The target was a CcdB family protein from Nevskia, possibly a single domain of it, and the binder was a nanobody (VHH).

Target sequence: MAQFRVYQNPRVAGRERIPFVLDVQSDVVELLPTRLVIPLVRDRLFPSRRIPRLNPGFSIKGHSVVLSPAEMGAVAASALVDPLADLSAQRTDIIAALDLLFTGI

Starting nanobody: QVKLEESGGGLVQAGRSLRLSCAASEHLLSFFGMGWFRQAPGKERESVAVIIIVVDHISYADSVKGRFTISRDNAKKTLYLQMNSLKPEDTAVYYCAAKEIGSSEGNSWGQGTQVTVSS

Here is the predicted structure of the unmutated complex.
């Protein structure tokens, strides 16, 4: 497990809308049995009022998805297996989205 | 319900230092972000220093870079703002803010602490 790795959504029931989750938990944070993840929502199923700075888009395994920081949550660390992608190169856009969610600016 | 309590404000001469504290009612790892904001009379509230805890990222307003330092002590559930080389322009009410992971509500805010910098 590493920060900014992408995994299949461990919740099968939600995969049509949320095919993937992004692990954003800092590697310097104490090891926990859970990881903090942000949904990567299928682009065509995202609400019509997408805000590009808050909801940056990515292509993952051929799917067009957008980050949904407002839906952030924890999952069991054991549920995050077989990373599908690495978004470390896009950390600046991801962090900017989290900053906007917190500051509102 | 998260409660935030600021302390450490006061009257100080320009060029001197103050350290603000913000005691939280919850463990700091339950917040996705915490930060210090300030509002001077007649002005909009502005971000001063922010830590996005989940990604361990700190940002500062340009006006305070190099002079102010945000830090935290998880064991004491406390966020700090070390303010060095204070200027009269830093005079404001300083607020601590936090946002819980997964919360659909806005930030939780402290009551504010007055910082006054005299020349």
């Amino acid at each position: 497990m590493a920060q900014f790795r992408v995994y299949q959504n461990p919740r099968v029931a939600g995969r049509e809308r949320i095919p993937f989750v992004l692990d954003v938990q800092s590697d310097v944070v104490e090891l926990l049995p859970t990881r903090l993840v942000i949904p990567l929502v299928r682009d065509r199923l995202f609400p019509s009022r997408r805000i590009p700075r808050l909801n940056p888009g990515f292509s993952i395994k051929g799917h067009s998805v957008v980050l949904s920081p407002a839906e952030m949550g924890a999952v069991a660390a054991s549920a995050l297996v077989d990373p599908l992608a690495d978004l470390s190169a896009q950390r600046t856009d991801i962090i900017a989205a989290l900053d906007l969610l917190f500051t509102g600016i | 319900q998260v409660k935030l309590e600021e302390s450490g404000g006061g009257l100080v001469q320009a060029g001197r230092s103050l350290r603000l504290s913000c005691a939280a009612s919850e463990h700091l790892l339950s917040f996705f972000g915490m930060g210090w904001f300030r509002q001077a009379p007649g002005k909009e509230r502005e971000s001063v220093a922010v830590i996005i805890i989940v990604v361990d990222h700190i940002s500062y307003a340009d006006s305070v870079k190099g002079r102010f330092t945000i830090s935290r002590d998880n064991a004491k559930k406390t966020l700090y703002l070390q303010m060095n080389s204070l200027k009269p322009e830093d005079t404001a009410v300083y607020y601590c803010a936090a946002k819980e992971i997964g919360s659909s509500e806005g930030n939780s805010w402290g009551q504010g602490t007055q910082v006054t910098v005299s020349s």

Residues are numbered sequentially along each chain, not by an antibody scheme. The site on the target comprised the helical residues Ile95, Leu98, Asp99, Leu101, Phe102 and Thr103, the strand residues Phe4 and Leu36, and loop residues including Val24, Ser26, Val28 and Met72. Binding was never measured; every structure and outcome here is a computed prediction. Each round altered the best design so far, called the current lead, and was judged against it.

The first round made the replacement E105D in CDR3, where the binder's Glu105 had no steady contact with the target. Computed binding was essentially unchanged. The shorter acid made no steady contact either, and the starting design remained the lead.

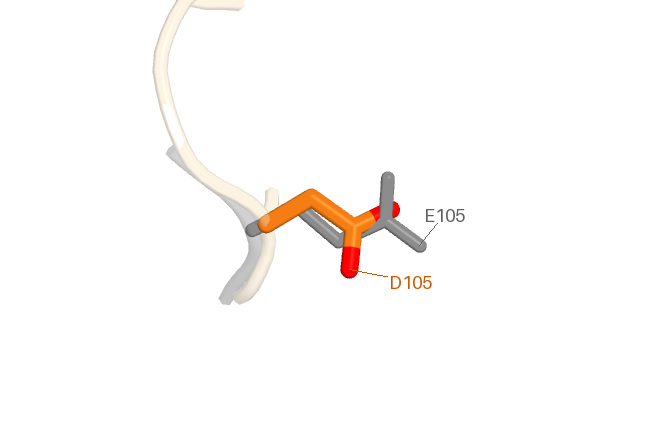
E105D, with the old side chain gray and the new one orange; target residues, blue in these close-ups, are too distant to appear. These views use one predicted model apiece and draw its polar contacts as dashes; some don't hold up in repeat predictions, and the text doesn't count them.

The replacement S59R changed a CDR2 serine that only grazed the target's Asp99. It came out ahead in the prediction and became the current lead. Arg59 lay against Asp99 and formed a salt bridge with it, while the binder's Val50 gained contact with the target's Thr103. The long, positively charged side chain probably supplied a partner for an acid that serine could hardly reach.

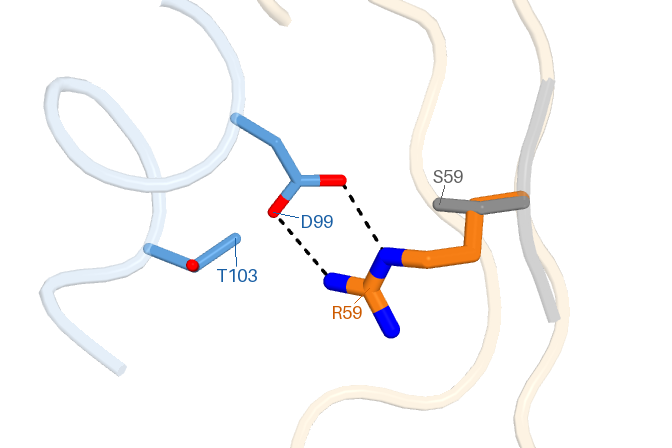
S59R beside the target's Asp99 and Thr103.

In CDR1, G35S added a side chain to a glycine that brushed the target's Phe102. Computed binding went down, and Gly35 was kept. Ser35 packed on the ring, but the binder's Phe37 and Ile52 lost it, and its Phe32 lost the target's Leu101. New contacts elsewhere, including a hydrogen bond from the binder's His57 to the target's Asp99, did not compensate. Serine seemed to have taken up room that the ring needed.

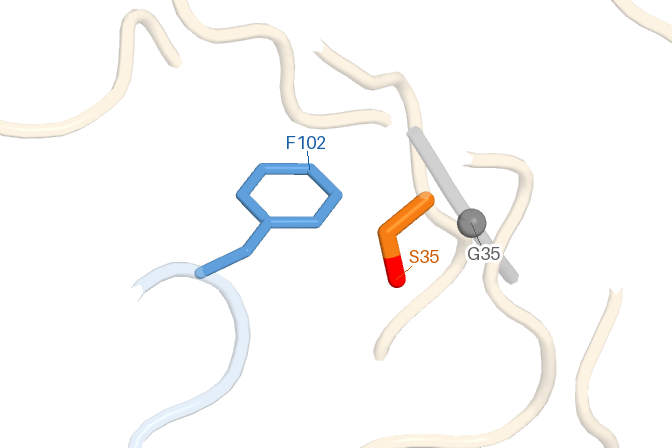
G35S beside the target's Phe102.

L29A shortened a CDR1 leucine that rested on the target's Val29. The prediction hardly moved, and the lead stood. Alanine made no steady contact, suggesting that this peripheral packing contributed little.

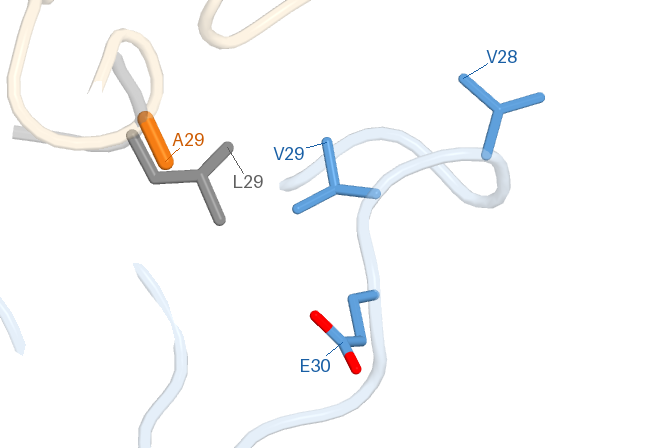
L29A near the target's Val28, Val29 and Glu30.

A98L enlarged a CDR3 alanine in marginal contact with the target's Phe102. The variant was level with the lead in the prediction and was set aside. Leucine touched the ring just as lightly, so its extra bulk was probably directed elsewhere.

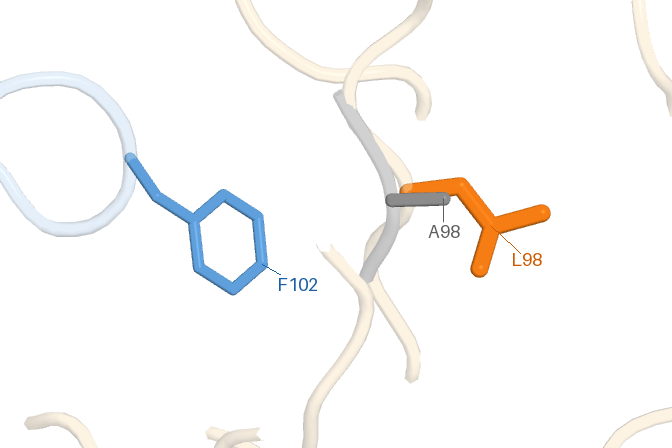
A98L near the target's Phe102.

The next round tried G33S, at another CDR1 glycine that skimmed the target's Phe102. It was predicted to bind far more weakly and was dropped. Ser33 packed on the ring, but the binder's Ile52 lost that contact and its Val50 lost the target's Thr103. A polar hydroxyl may have been a poor fit in this tight, nonpolar space.

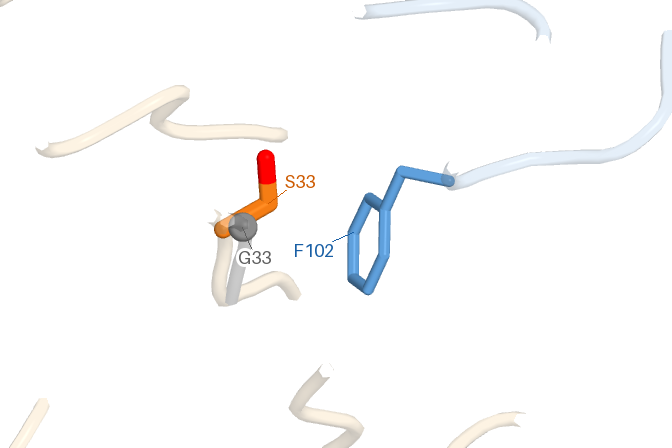
G33S beside the target's Phe102.

A97Q replaced a CDR3 alanine that also lay just within reach of the target's Phe102. It came out behind in the prediction, so alanine stayed. Glutamine packed on the ring, and the binder's framework residue Phe37 no longer did. Apparently a polar side chain had displaced a well-matched aromatic partner.

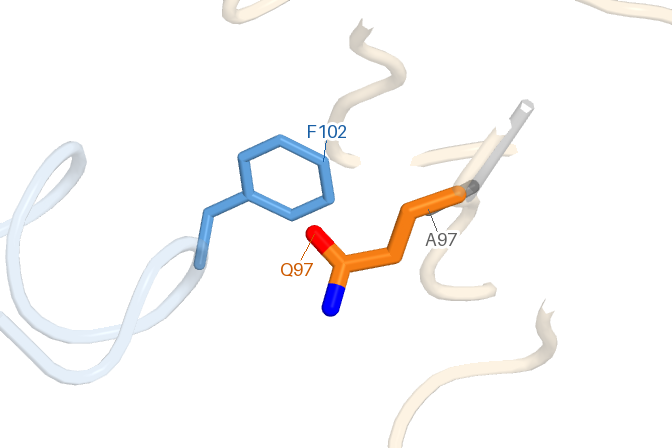
A97Q beside the target's Phe102.

F32L/G33L/I52R/A98L were introduced together. The binder's Phe32 had contacted the target's Met72, Leu101 and Phe102, and its Ile52 the target's Leu98, Asp99 and Phe102; Gly33 and Ala98 had only grazed that last ring. The combination fell far behind in the prediction and was discarded. The model could not place the binder reliably. Bulk at position 33 or a charge amid the hydrophobic packing at 52 could have been responsible, but the round did not separate them.

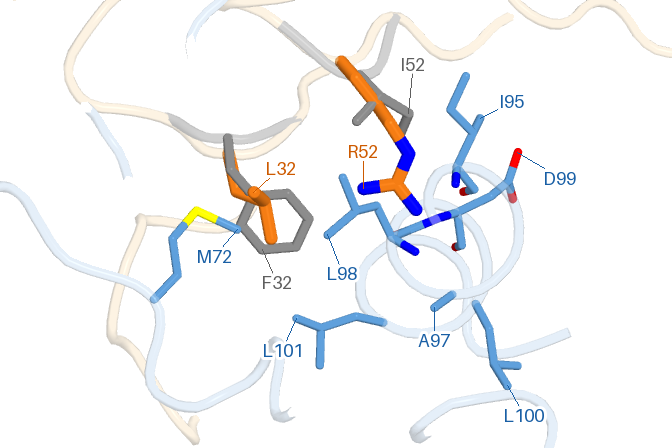
F32L and I52R, with the variant laid onto the earlier pose, near target residues including Met72, Leu98, Asp99 and Leu101.

V55H altered a CDR2 valine that packed against the target's Leu98. Computed binding went down sharply, and valine was retained. Histidine found no steady partner, perhaps because its larger, more polar ring could not sit where the compact hydrophobic side chain had.

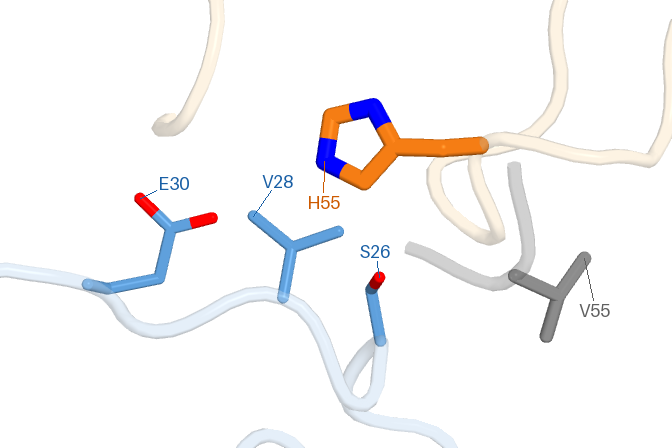
V55H, with the old binder laid onto the new pose, near the target's Ser26, Val28 and Glu30.

L29N returned to the binder leucine that lay on the target's Val29. Predicted binding stayed about the same, as did the lead. Asparagine merely brushed the target's Glu30. Since alanine had also been tolerated, this position seemed not to need a large hydrophobic residue.

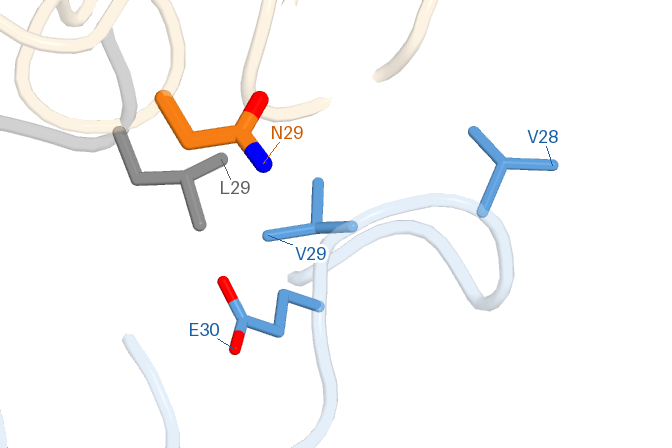
L29N near the target's Val28, Val29 and Glu30.

G33I/H57M/I101F/G102I spanned all three CDRs. The binder's His57 had packed on the target's Ile95, and its Ile101 on the target's Leu36 and Met72; its Gly33 and Gly102 had lightly touched the target's Phe102 and Met72, respectively. The set was predicted to destabilize the complex severely and was rejected. No dependable binding arrangement emerged. Crowding was plausible, with two glycines becoming branched residues, but no single replacement could be blamed.

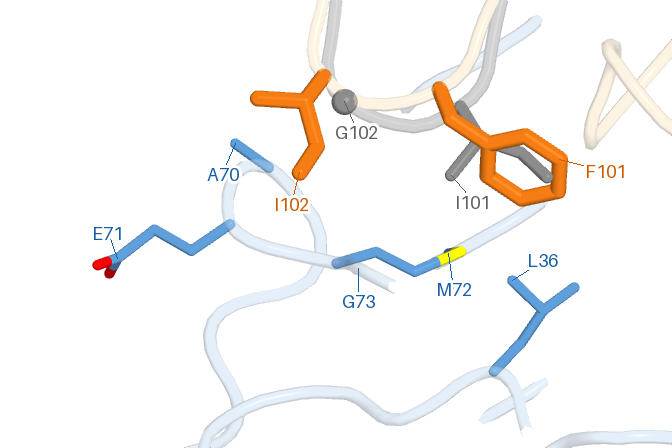
G102I and I101F, with the variant laid onto the earlier pose, near target residues including Leu36, Ala70 and Met72.

F32L was then made alone, at the CDR1 phenylalanine that contacted the target's Met72, Leu101 and Phe102. The variant was predicted to bind more tightly and became the current lead. Leu32 kept the target's Leu101 and Phe102 and exchanged Met72 for Leu98. An aliphatic side chain may have nestled against the helix more easily than a rigid ring. The earlier combination containing F32L had thus concealed a replacement that was favorable by itself.

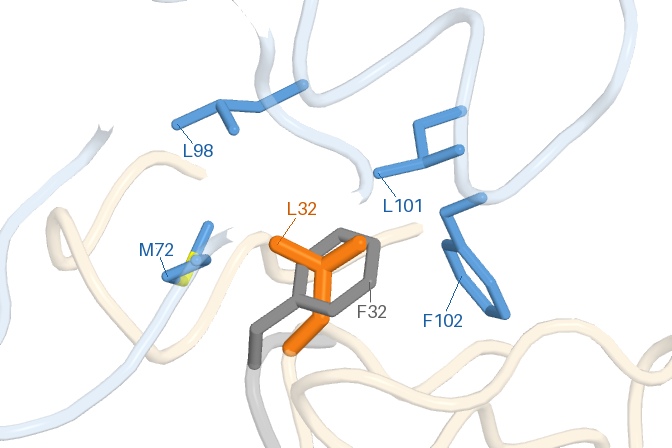
F32L among the target's Met72, Leu98, Leu101 and Phe102.

E100R reversed the charge of a CDR3 glutamate with no lasting target contact. It made no appreciable difference to the prediction and was not adopted. Unlike the binder's Arg59, this arginine found no partner on the target.

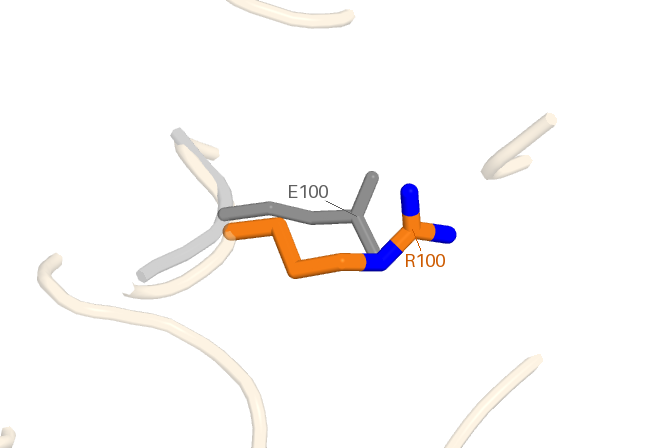
E100R, with no target residue close enough to be drawn.

E105L made the binder's noncontacting Glu105 hydrophobic. Computed binding held steady, and the lead was unchanged. Leucine also stayed clear of the target, and a new contact between the binder's Phe37 and the target's Thr103 brought no evident gain.

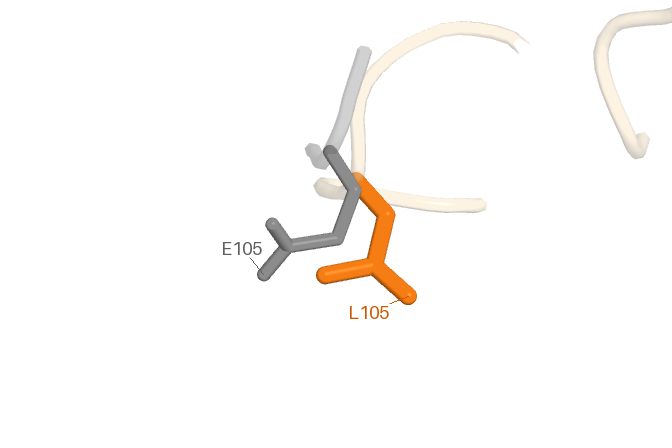
E105L, with no target residue within drawing distance.

The following round combined F31L/L32M/G33A/E100R. The binder's Phe31 and Glu100 had no steady contacts, its Leu32 lay on the target's Leu98, Leu101 and Phe102, and its Gly33 skimmed that ring. The set was predicted to stabilize the complex, and all four replacements entered the current lead. Met32 kept the leucine's partners and added the target's Met72, Ala33 packed on the target's Phe102, and Leu31 and Arg100 made no steady contact. The binder's Val50 lost the target's Thr103, and its Ile52 lost Phe102.

A flexible methionine and a small methyl group may have filled the site better, although neither was tested alone. G33S had cost the same two contacts with a very different result, so those losses alone could not explain the poor showing of serine.

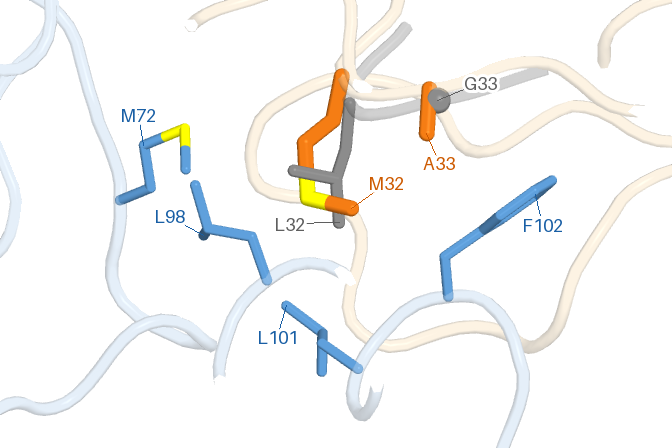
L32M and G33A among the target's Met72, Leu98, Leu101 and Phe102.

A33R replaced the binder alanine now resting on the target's Phe102. The variant was predicted to bind much more weakly, and alanine was kept. The model gave no trustworthy placement, consistent with a long, charged side chain being forced into a small hydrophobic space.

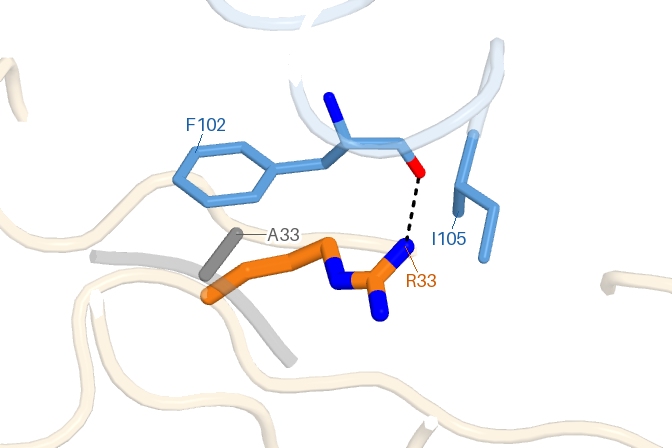
A33R near the target's Phe102 and Ile105.

I52L moved the branch point of a CDR2 side chain that packed on the target's Leu98 and Asp99. The prediction was a near tie, leaving Ile52 in place. Leucine kept both partners, although the binder's Met32 lost the target's Phe102. Either isomer appeared to serve.

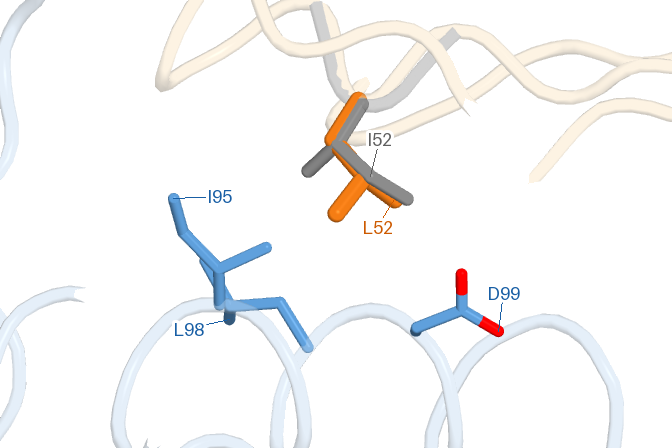
I52L beside the target's Ile95, Leu98 and Asp99.

K99M removed the charge from a CDR3 lysine lying against the target's Leu101 and Phe102. Computed binding was little affected, and the lead was retained. Methionine made the same contacts, while the binder's Met32 lost the target's Leu98. Lysine had probably contributed through its hydrocarbon stem more than its charge.

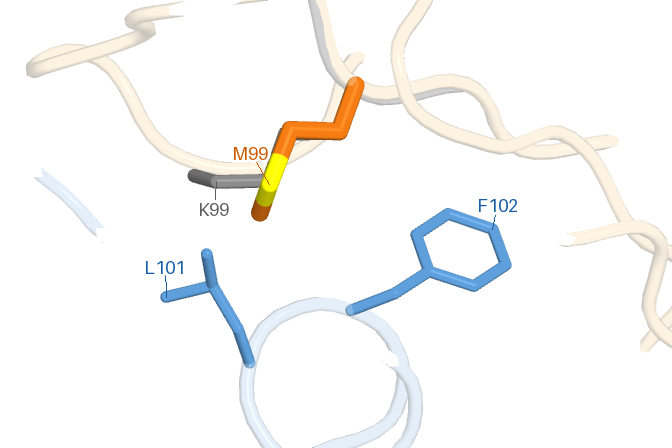
K99M beside the target's Leu101 and Phe102.

A33M lengthened the binder's Ala33, which packed on the target's Phe102. It came out far behind in the prediction and was not kept. Met33 reached the target's Leu98, Leu101 and Phe102, but the neighboring Met32 lost Leu98 and Phe102, and the binder's Ile101 lost the target's Met72. New CDR2 contacts with the target's Val24 and Val28 did not make up for this. Even a nonpolar residue seemed to crowd its neighbors here if it was large.

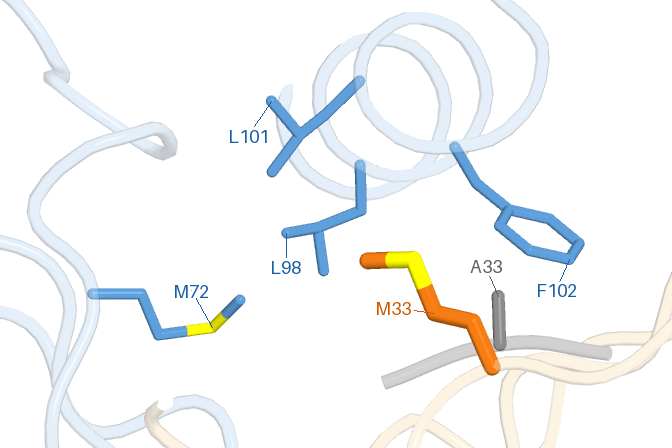
A33M among the target's Met72, Leu98, Leu101 and Phe102.

The best design overall carried F31L/F32M/G33A/S59R/E100R. It came out far ahead of the starting nanobody in the prediction, with a confidently modelled interface.

Its sequence: QVKLEESGGGLVQAGRSLRLSCAASEHLLSLMAMGWFRQAPGKERESVAVIIIVVDHIRYADSVKGRFTISRDNAKKTLYLQMNSLKPEDTAVYYCAAKRIGSSEGNSWGQGTQVTVSS

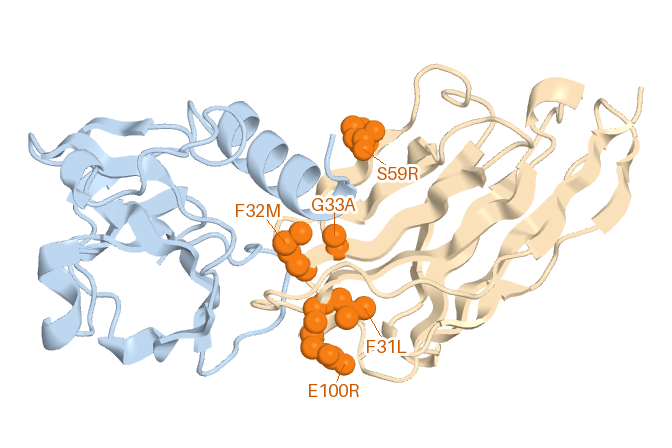
The final complex, with the target pale blue, the binder pale orange and side chains that differ from the start shown as orange spheres.

The predictions favored a binder that enclosed the target's Phe102 without crowding it. The binder's Met32, Ala33, Phe37, Val50, Ala97 and the stem of Lys99 surrounded that ring, and its Asn107 hydrogen-bonded to the same residue's backbone. Position 32 was best served by an aliphatic side chain, position 33 by glycine or alanine, position 35 by glycine and position 97 by alanine.

Along the target's helix, the models favored isoleucine or leucine at binder position 52 and valine at 55 against Leu98, with the binder's Arg59 pairing with Asp99. The binder's His57 covered the target's Ile95, its Val54 and Ile101 covered the target's Leu36 and Met72, and Val54 made a backbone hydrogen bond to the target's Ser26, though these residues were never varied alone. Binder positions 29, 98, 100 and 105 were largely indifferent to the replacements tried. What the predictions disfavored was polar or bulky side chains at the small positions lining the ring, and histidine at 55, even when a replacement made new contacts of its own.